The target was an MmcQ-like protein.

Target sequence: MTLTILNDYCLSFKGALKEYPFDDTTAVYKVGNKIFALIDEERNPPRINLKCDPYYARELRELYENVTAGYHMNKKHWNTIICDRNLEDALILGWIDDSYELVYKGLSQKMKAFISNS

Starting nanobody binder, numbered sequentially along the chain: EVQLVESGGGVVQPGGSLRLSCAASGFTISDRMLSWVRQAPGKGPEWVSAIVSKLDSTYYADSVKGRFTISRDNSKNTLYLQMNSLRPEDTALYYCAKEHRPLSFLFRLISSQGTLVTVSS

Structure prediction before any mutation:
């Protein structure tokens, strides 16, 4: 998994925006002003923080060594994924998809309508 | 309501071909990563293939690479799995999925019946 693929996929979602609110190297991806992904761009291999259902977040940490509790994020709802060669790209892309969906579902109906029409 | 309905399964001889369909409703298939998953008798679920429409890319398990082809038809909101050179070990219940939860939990989340593929002489 490369930083370029992670960035391009995060930005492919409707209404997704990229910002650097904390420093020059921590990319934050938002939809409806809510974070769905966070990437530390200085890390090799890349690390991505993703929102996850608390039940599945715990199970992912048990099943995958590359998955840990969210760094500087709510540990119940966020995982940190170390995107090295031992973890299938398809899994990581799917977890980005799930994170976006989870955050999008939590948006107000007004915000959802705004995003759908843009 | 989101629904995925599989079809196209059947009984086929080794070396034969089948095309599975997954009709989606309640969402647009090009907006989500979609996968095929199978469960053989007496075994746990196995991921088979995925399509990532936003990256125009496809992924395959090593056990099916070169024999299976995932595709979609956006006008019909339908996902396909073309299965060629079928083997007895491909016998399984096949499901399509838009959620990418751990495989150990897929059987708890499957809301569809799937489509049964039987490869036997």
């Amino acid at each position: 998994m490369t930083l370029t693929i992670l960035n391009d996929y995060c930005l492919s979602f409707k209404g997704a925006l990229k910002e650097y609110p904390f420093d020059d190297t921590t990319a934050v991806y938002k939809v409806g002003n809510k974070i769905f992904a966070l990437i530390d761009e200085e890390r090799n291999p890349p690390r991505i923080n993703l929102k996850c259902d608390p039940y599945y977040a715990r199970e992912l940490r048990e099943l995958y060594e590359n998955v840990t509790a969210g760094y500087h994020m709510n540990k119940k709802h966020w995982n940190t994924i170390i995107c090295d060669r031992n973890l299938e790209d398809a899994l990581i892309l799917g977890w980005i998809d799930d994170s976006y969906e989870l955050v999008y579902k939590g948006l107000s109906q007004k915000m959802k309508a705004f995003i759908s029409n843009s | 309501e989101v629904q995925l309905v599989e079809s196209g399964g059947g009984v086929v001889q080794p070396g034969g071909s089948l095309r599975l369909s997954c009709a989606a409703s309640g969402f647009t298939i090009s907006d989500r990563m979609l996968s095929w998953v199978r469960q053989a008798p007496g075994k746990g679920p196995e991921w088979v293939s995925a399509i990532v429409s936003k990256l125009d890319s496809t992924y395959y398990a090593d056990s099916v690479k070169g024999r299976f082809t995932i595709s979609r038809d956006n006008s019909k909101n339908t996902l396909y799995l073309q299965m060629n050179s079928l083997r007895p070990e491909d016998t399984a219940l096949y499901y399509c999925a838009k959620e990418h939860r751990p495989l150990s939990f897929l059987f708890r989340l499957i809301s569809s019946q799937g489509t049964l593929v039987t490869v036997s002489s």

All structures and binding effects described here were predicted by computation, and none was measured.

## Trial 1: positions 101 and 109

Replacing R to L at position 101 and L to K at position 109, both in the binder's CDR3, was predicted to improve binding greatly. L101 gave up arginine's hydrogen bond to target Y56 but still lay against that residue, suggesting that a nonpolar side chain suited the aromatic ring. Position 109 only grazed Y56 before and after, while binder M33 and H100 gained contacts with target D97. Both replacements were carried forward, their separate contributions unknown.

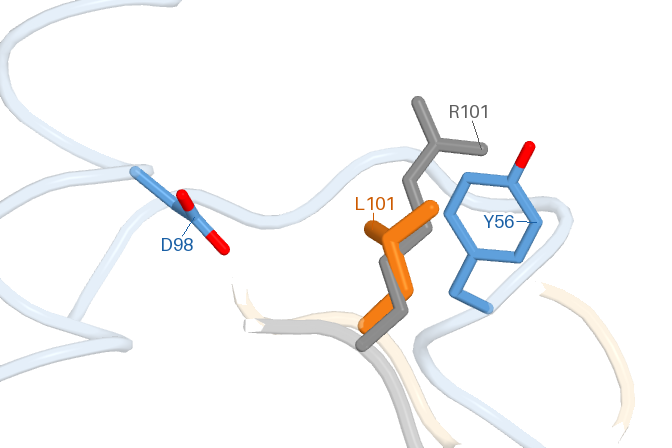
R to L at position 101 near target Y56 and D98, with the old side chain gray, the new one orange and target residues blue. Throughout, dashed lines are the polar contacts of just the one model drawn; the text follows the consensus of the predictions, so the two can differ.

## Trial 2: positions 32 and 59

With R to K at position 32 and Y to D at position 59, the variant ranked far below the best design so far and was dropped. It could not be placed reliably on the target. In CDR1, R32 had formed salt bridges with target D97, D98 and E101, while binder Y59 had covered target A90 and L93. Lysine may have bridged those acids less well, or aspartate may have suited the nonpolar patch poorly.

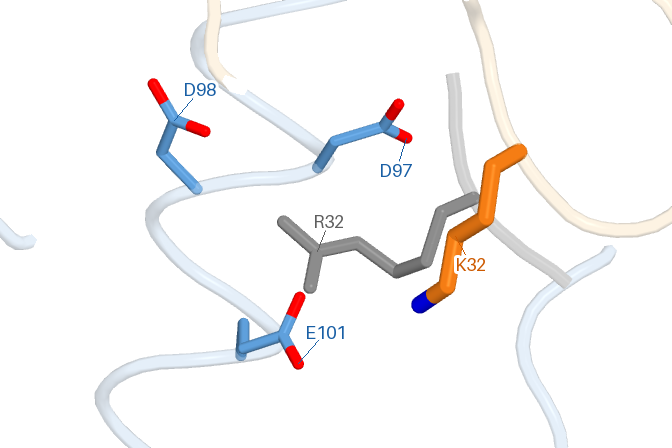
R to K at position 32, with target D97, D98 and E101.

## Trial 3: positions 52 and 55

Predicted binding was much weaker after two CDR2 replacements, V to L at position 52 and L to H at position 55. L52 reached target L93 as well as Y9, but H55 lost leucine's contacts with both and only brushed target S12. Losing that hydrophobic packing probably outweighed the added reach. Neither was kept.

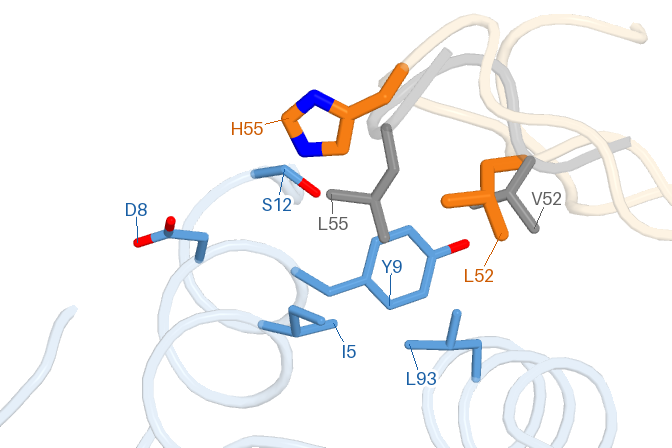
V to L at position 52 and L to H at position 55, with target Y9, S12 and L93.

## Trial 4: positions 55 and 102

The pairing of L to G at position 55 with P to A at position 102 was computed to be highly unfavorable and was discarded. L55 had rested on target Y9 and L93, and P102 on target Y56, E59 and L60. No dependable complex emerged, perhaps because the smaller residues offered less surface and loosened both loops.

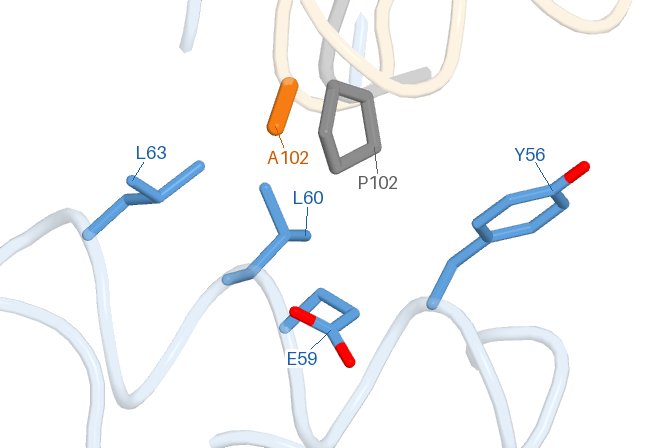
P to A at position 102, with target Y56, E59, L60 and L63.

## Trial 5: positions 32 and 54

Together, R to F at position 32 and K to L at position 54 were predicted to be strongly deleterious and were not retained. The binding mode became uncertain. Phenylalanine could not supply arginine's salt bridges to the target's acidic helix, a plausible cause, although changing the lysine beside target Y9, S12 and F13 may also have mattered.

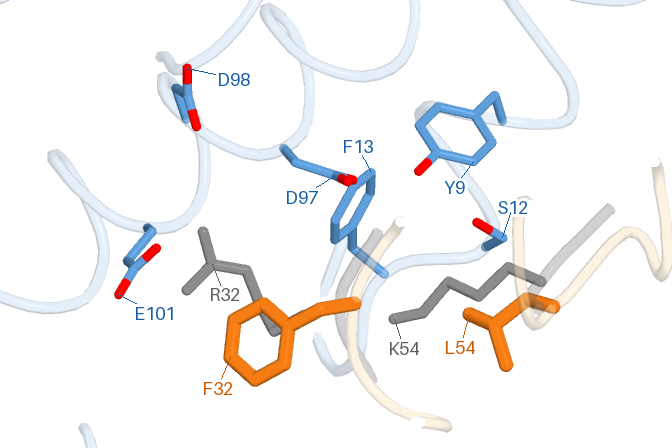
R to F at position 32 and K to L at position 54, with target Y9, S12, F13, D97, D98 and E101.

## Trial 6: positions 59 and 102

A variant carrying Y to F at position 59 and P to K at position 102 ranked much lower and was set aside. F59 preserved the contacts with target A90 and L93, whereas K102 lost target E59 and L60 and scarcely met Y56. This pointed to the loss of the compact, rigid proline as the likelier cause.

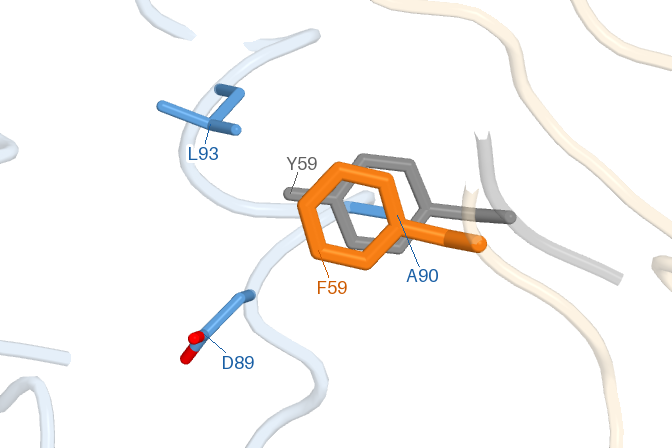
Y to F at position 59, with target D89, A90 and L93.

## Trial 7: position 105

On its own, F to L at position 105 was predicted to impair binding, so phenylalanine stayed. Leucine still met target Y56 and E59 and added Y55, but binder H100 stopped packing against target D97 and D98. An aromatic ring may have supported CDR3 better against this tyrosine-bearing helix.

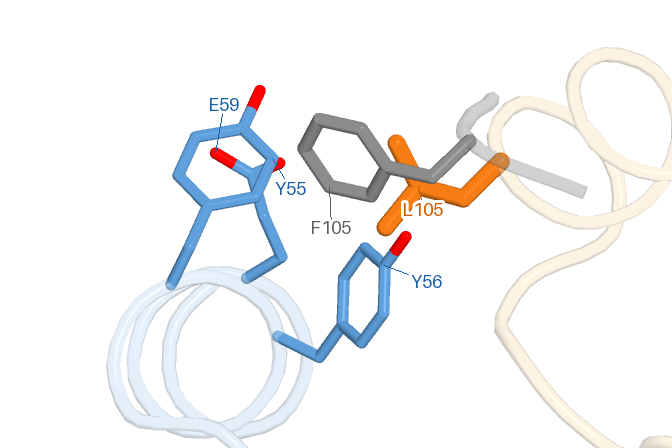
F to L at position 105, with target Y55, Y56 and E59.

## Trial 8: positions 99 and 101

Combining E to D at position 99 with L to P at position 101 made predicted binding far weaker, and neither was adopted. E99 had only skimmed target D98, while L101 had leaned on target Y56. Proline may have distorted CDR3, but there was no trustworthy model of the complex to show it.

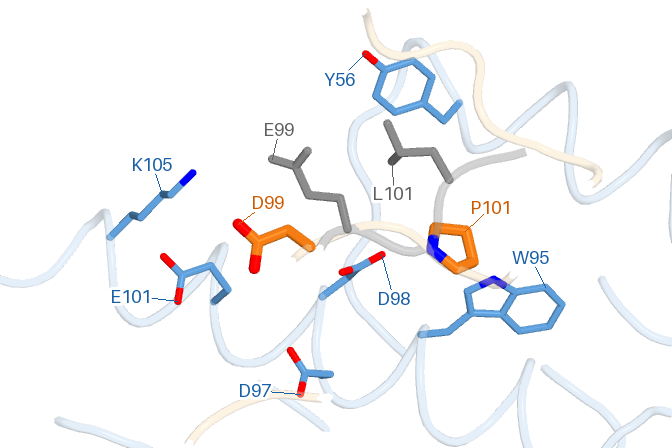
E to D at position 99 and L to P at position 101, laid onto the earlier design's pose, with target Y56, W95 and D98.

## Trial 9: position 100

The replacement H to F at position 100 was computed to be unfavorable and was not kept. Phenylalanine still lay on target G94 and retained the main-chain hydrogen bonds to target W95 and D98. It lacked histidine's side-chain hydrogen bonds to D98 and the G94 backbone, which suggested that the small polar ring fitted this site better.

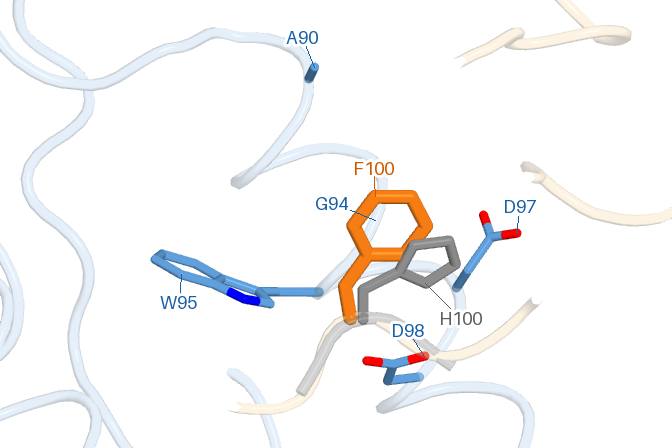
H to F at position 100, with target G94, W95, D97 and D98.

## Trial 10: positions 54 and 106

With K to Q at position 54 and L to F at position 106, the variant ranked higher and became the best design so far. The uncharged Q54 stayed against target Y9 and S12 but left F13, and binder R32 lost its salt bridge to target D98. Neither residue at position 106 touched the target consistently. The contacts did not explain the gain.

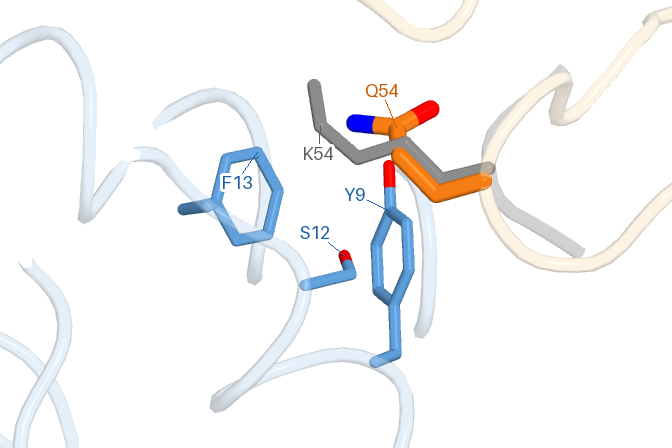
K to Q at position 54, with target Y9, S12 and F13.

## Trial 11: positions 33 and 59

Introducing M to F at position 33 and Y to M at position 59 was predicted to impair binding severely, and both were dropped. In CDR1, the flexible M33 had fitted along target A90, L93, G94 and D97, sharing the first two with binder Y59. The variant had no reliable placement, possibly because a rigid ring crowded position 33 or position 59 lost its flat surface.

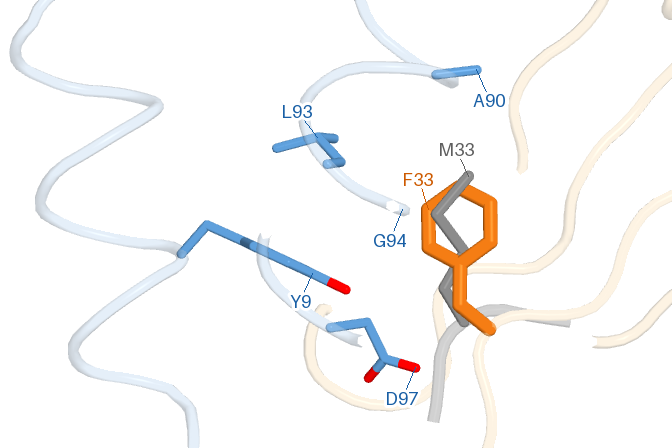
M to F at position 33, with target A90, L93, G94 and D97.

## Trial 12: positions 33 and 99

The combination of M to Q at position 33 and E to D at position 99 ranked far lower and went no further. Its contacts could not be assigned with confidence. Glutamine's polar amide probably suited methionine's largely nonpolar site poorly, though binder D99, also present in trial 8, could have contributed.

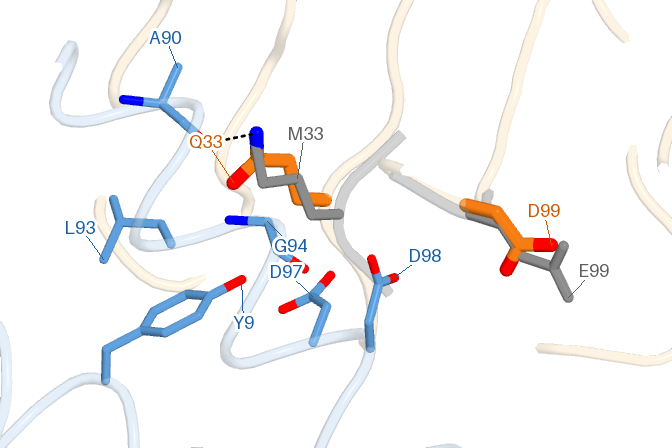
M to Q at position 33 and E to D at position 99, with target A90, L93, G94, D97 and D98.

## Trial 13: positions 59 and 99

Predicted binding was much weaker with Y to W at position 59 and E to H at position 99, so neither was retained. W59 hydrogen-bonded to target E88 but no longer covered L93. H99 remained peripheral, while neighboring H100 lost a hydrogen bond to target D98. The new bond apparently did not offset these losses.

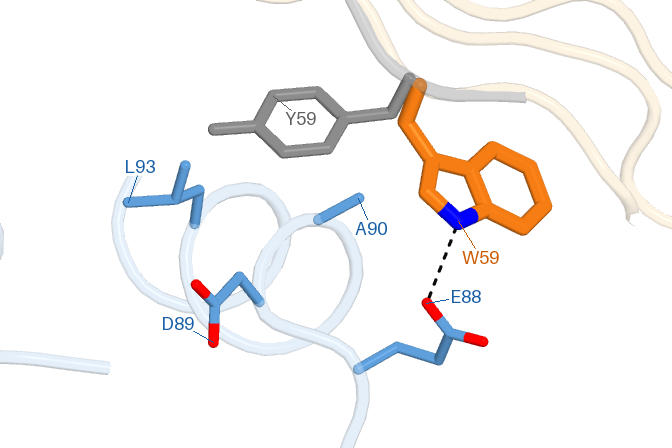
Y to W at position 59, with target E88, A90 and L93.

## Trial 14: position 101

A single replacement, L to I at position 101, was predicted to be beneficial and was carried forward. Both side chains lay against target Y56, so the contacts did not account for the difference. Isoleucine's branch near the backbone may have steadied the loop or fitted the ring more closely.

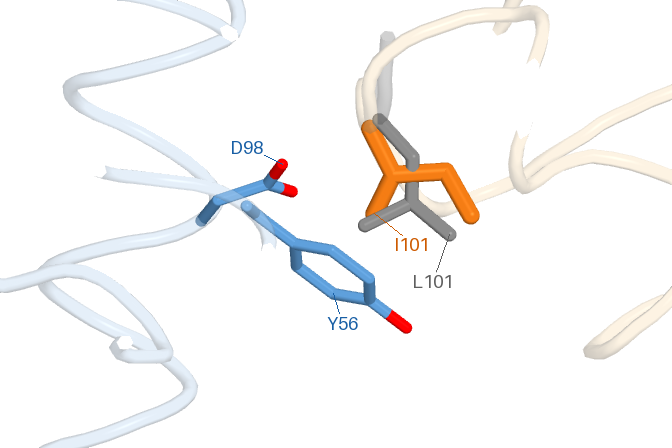
L to I at position 101, with target Y56 and D98.

## Trial 15: position 98

At the base of CDR3, K to L at position 98 was computed to be very unfavorable, and lysine stayed. Leucine removed a positive charge close to target K105 but made only glancing contact with target D98, and binder H100 lost its packing against target D97. Lysine may have helped shape the loop despite the apparent repulsion.

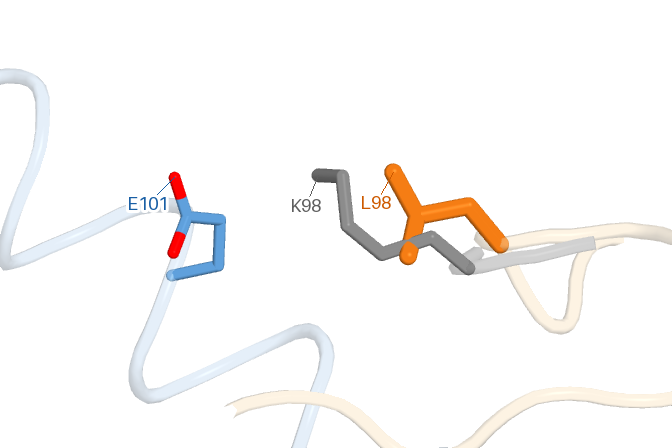
K to L at position 98, with target E101.

## Trial 16: positions 100 and 105

Applied together, H to F at position 100 and F to L at position 105 ranked far below the best design so far and were discarded. F100 stayed on target G94 but stopped packing against D97 and D98, L105 kept the same partners, and binder W47 left target A90. Each replacement had been unfavorable alone in an earlier design, so their costs plausibly accumulated.

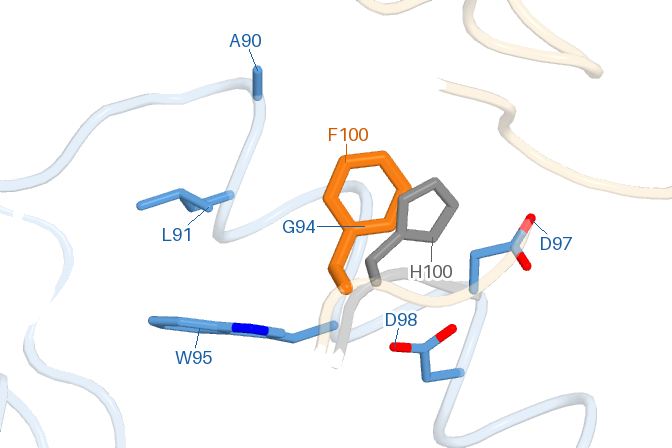
H to F at position 100, with target A90, G94, W95, D97 and D98.

## Trial 17: position 100

The replacement H to W at position 100 was predicted to be highly deleterious, and histidine remained. Tryptophan lay on target A90, L91 and G94, losing contact with D97 and the backbone hydrogen bond to D98. Binder R32 and M33 also lost packing against target D97, suggesting that the bulky ring disturbed the surrounding interface.

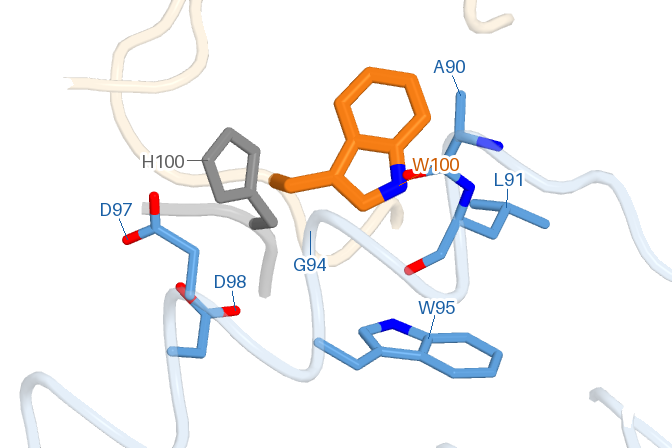
H to W at position 100, with target A90, L91, G94, D97 and D98.

## The overall best design

The trial 14 design was the best overall and ranked far above the start, with a confidently predicted interface. It differed from the start by K to Q at position 54, R to I at position 101, L to F at position 106 and L to K at position 109.

Final sequence: EVQLVESGGGVVQPGGSLRLSCAASGFTISDRMLSWVRQAPGKGPEWVSAIVSQLDSTYYADSVKGRFTISRDNSKNTLYLQMNSLRPEDTALYYCAKEHIPLSFFFRKISSQGTLVTVSS

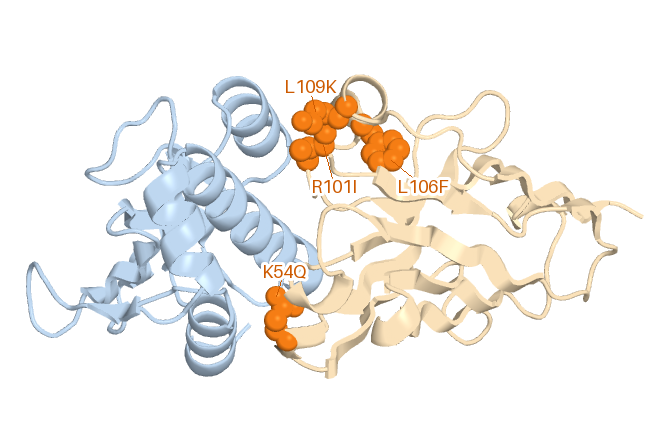
The whole final complex, with the target pale blue, the binder pale orange and side chains that differ from the start as orange spheres.

## What the predictions favored

Along the target helix bearing G94, D97, D98 and E101, the predictions favored a positively charged arginine at binder position 32 and a compact, polar histidine at 100. The target's nonpolar surface at Y9, A90 and L93 was matched by binder M33, W47, V52, L55 and Y59, though the evidence there came from contacts and paired replacements. Around target Y56, the preferred binder residues were a branched hydrophobe at 101, proline at 102 and an aromatic ring at 105.

The clearest things to avoid, each tested alone, were larger rings at binder position 100 and leucine at 98 or 105. Paired trials also argued, less directly, against replacing binder R32, M33, L55, Y59, E99 or P102.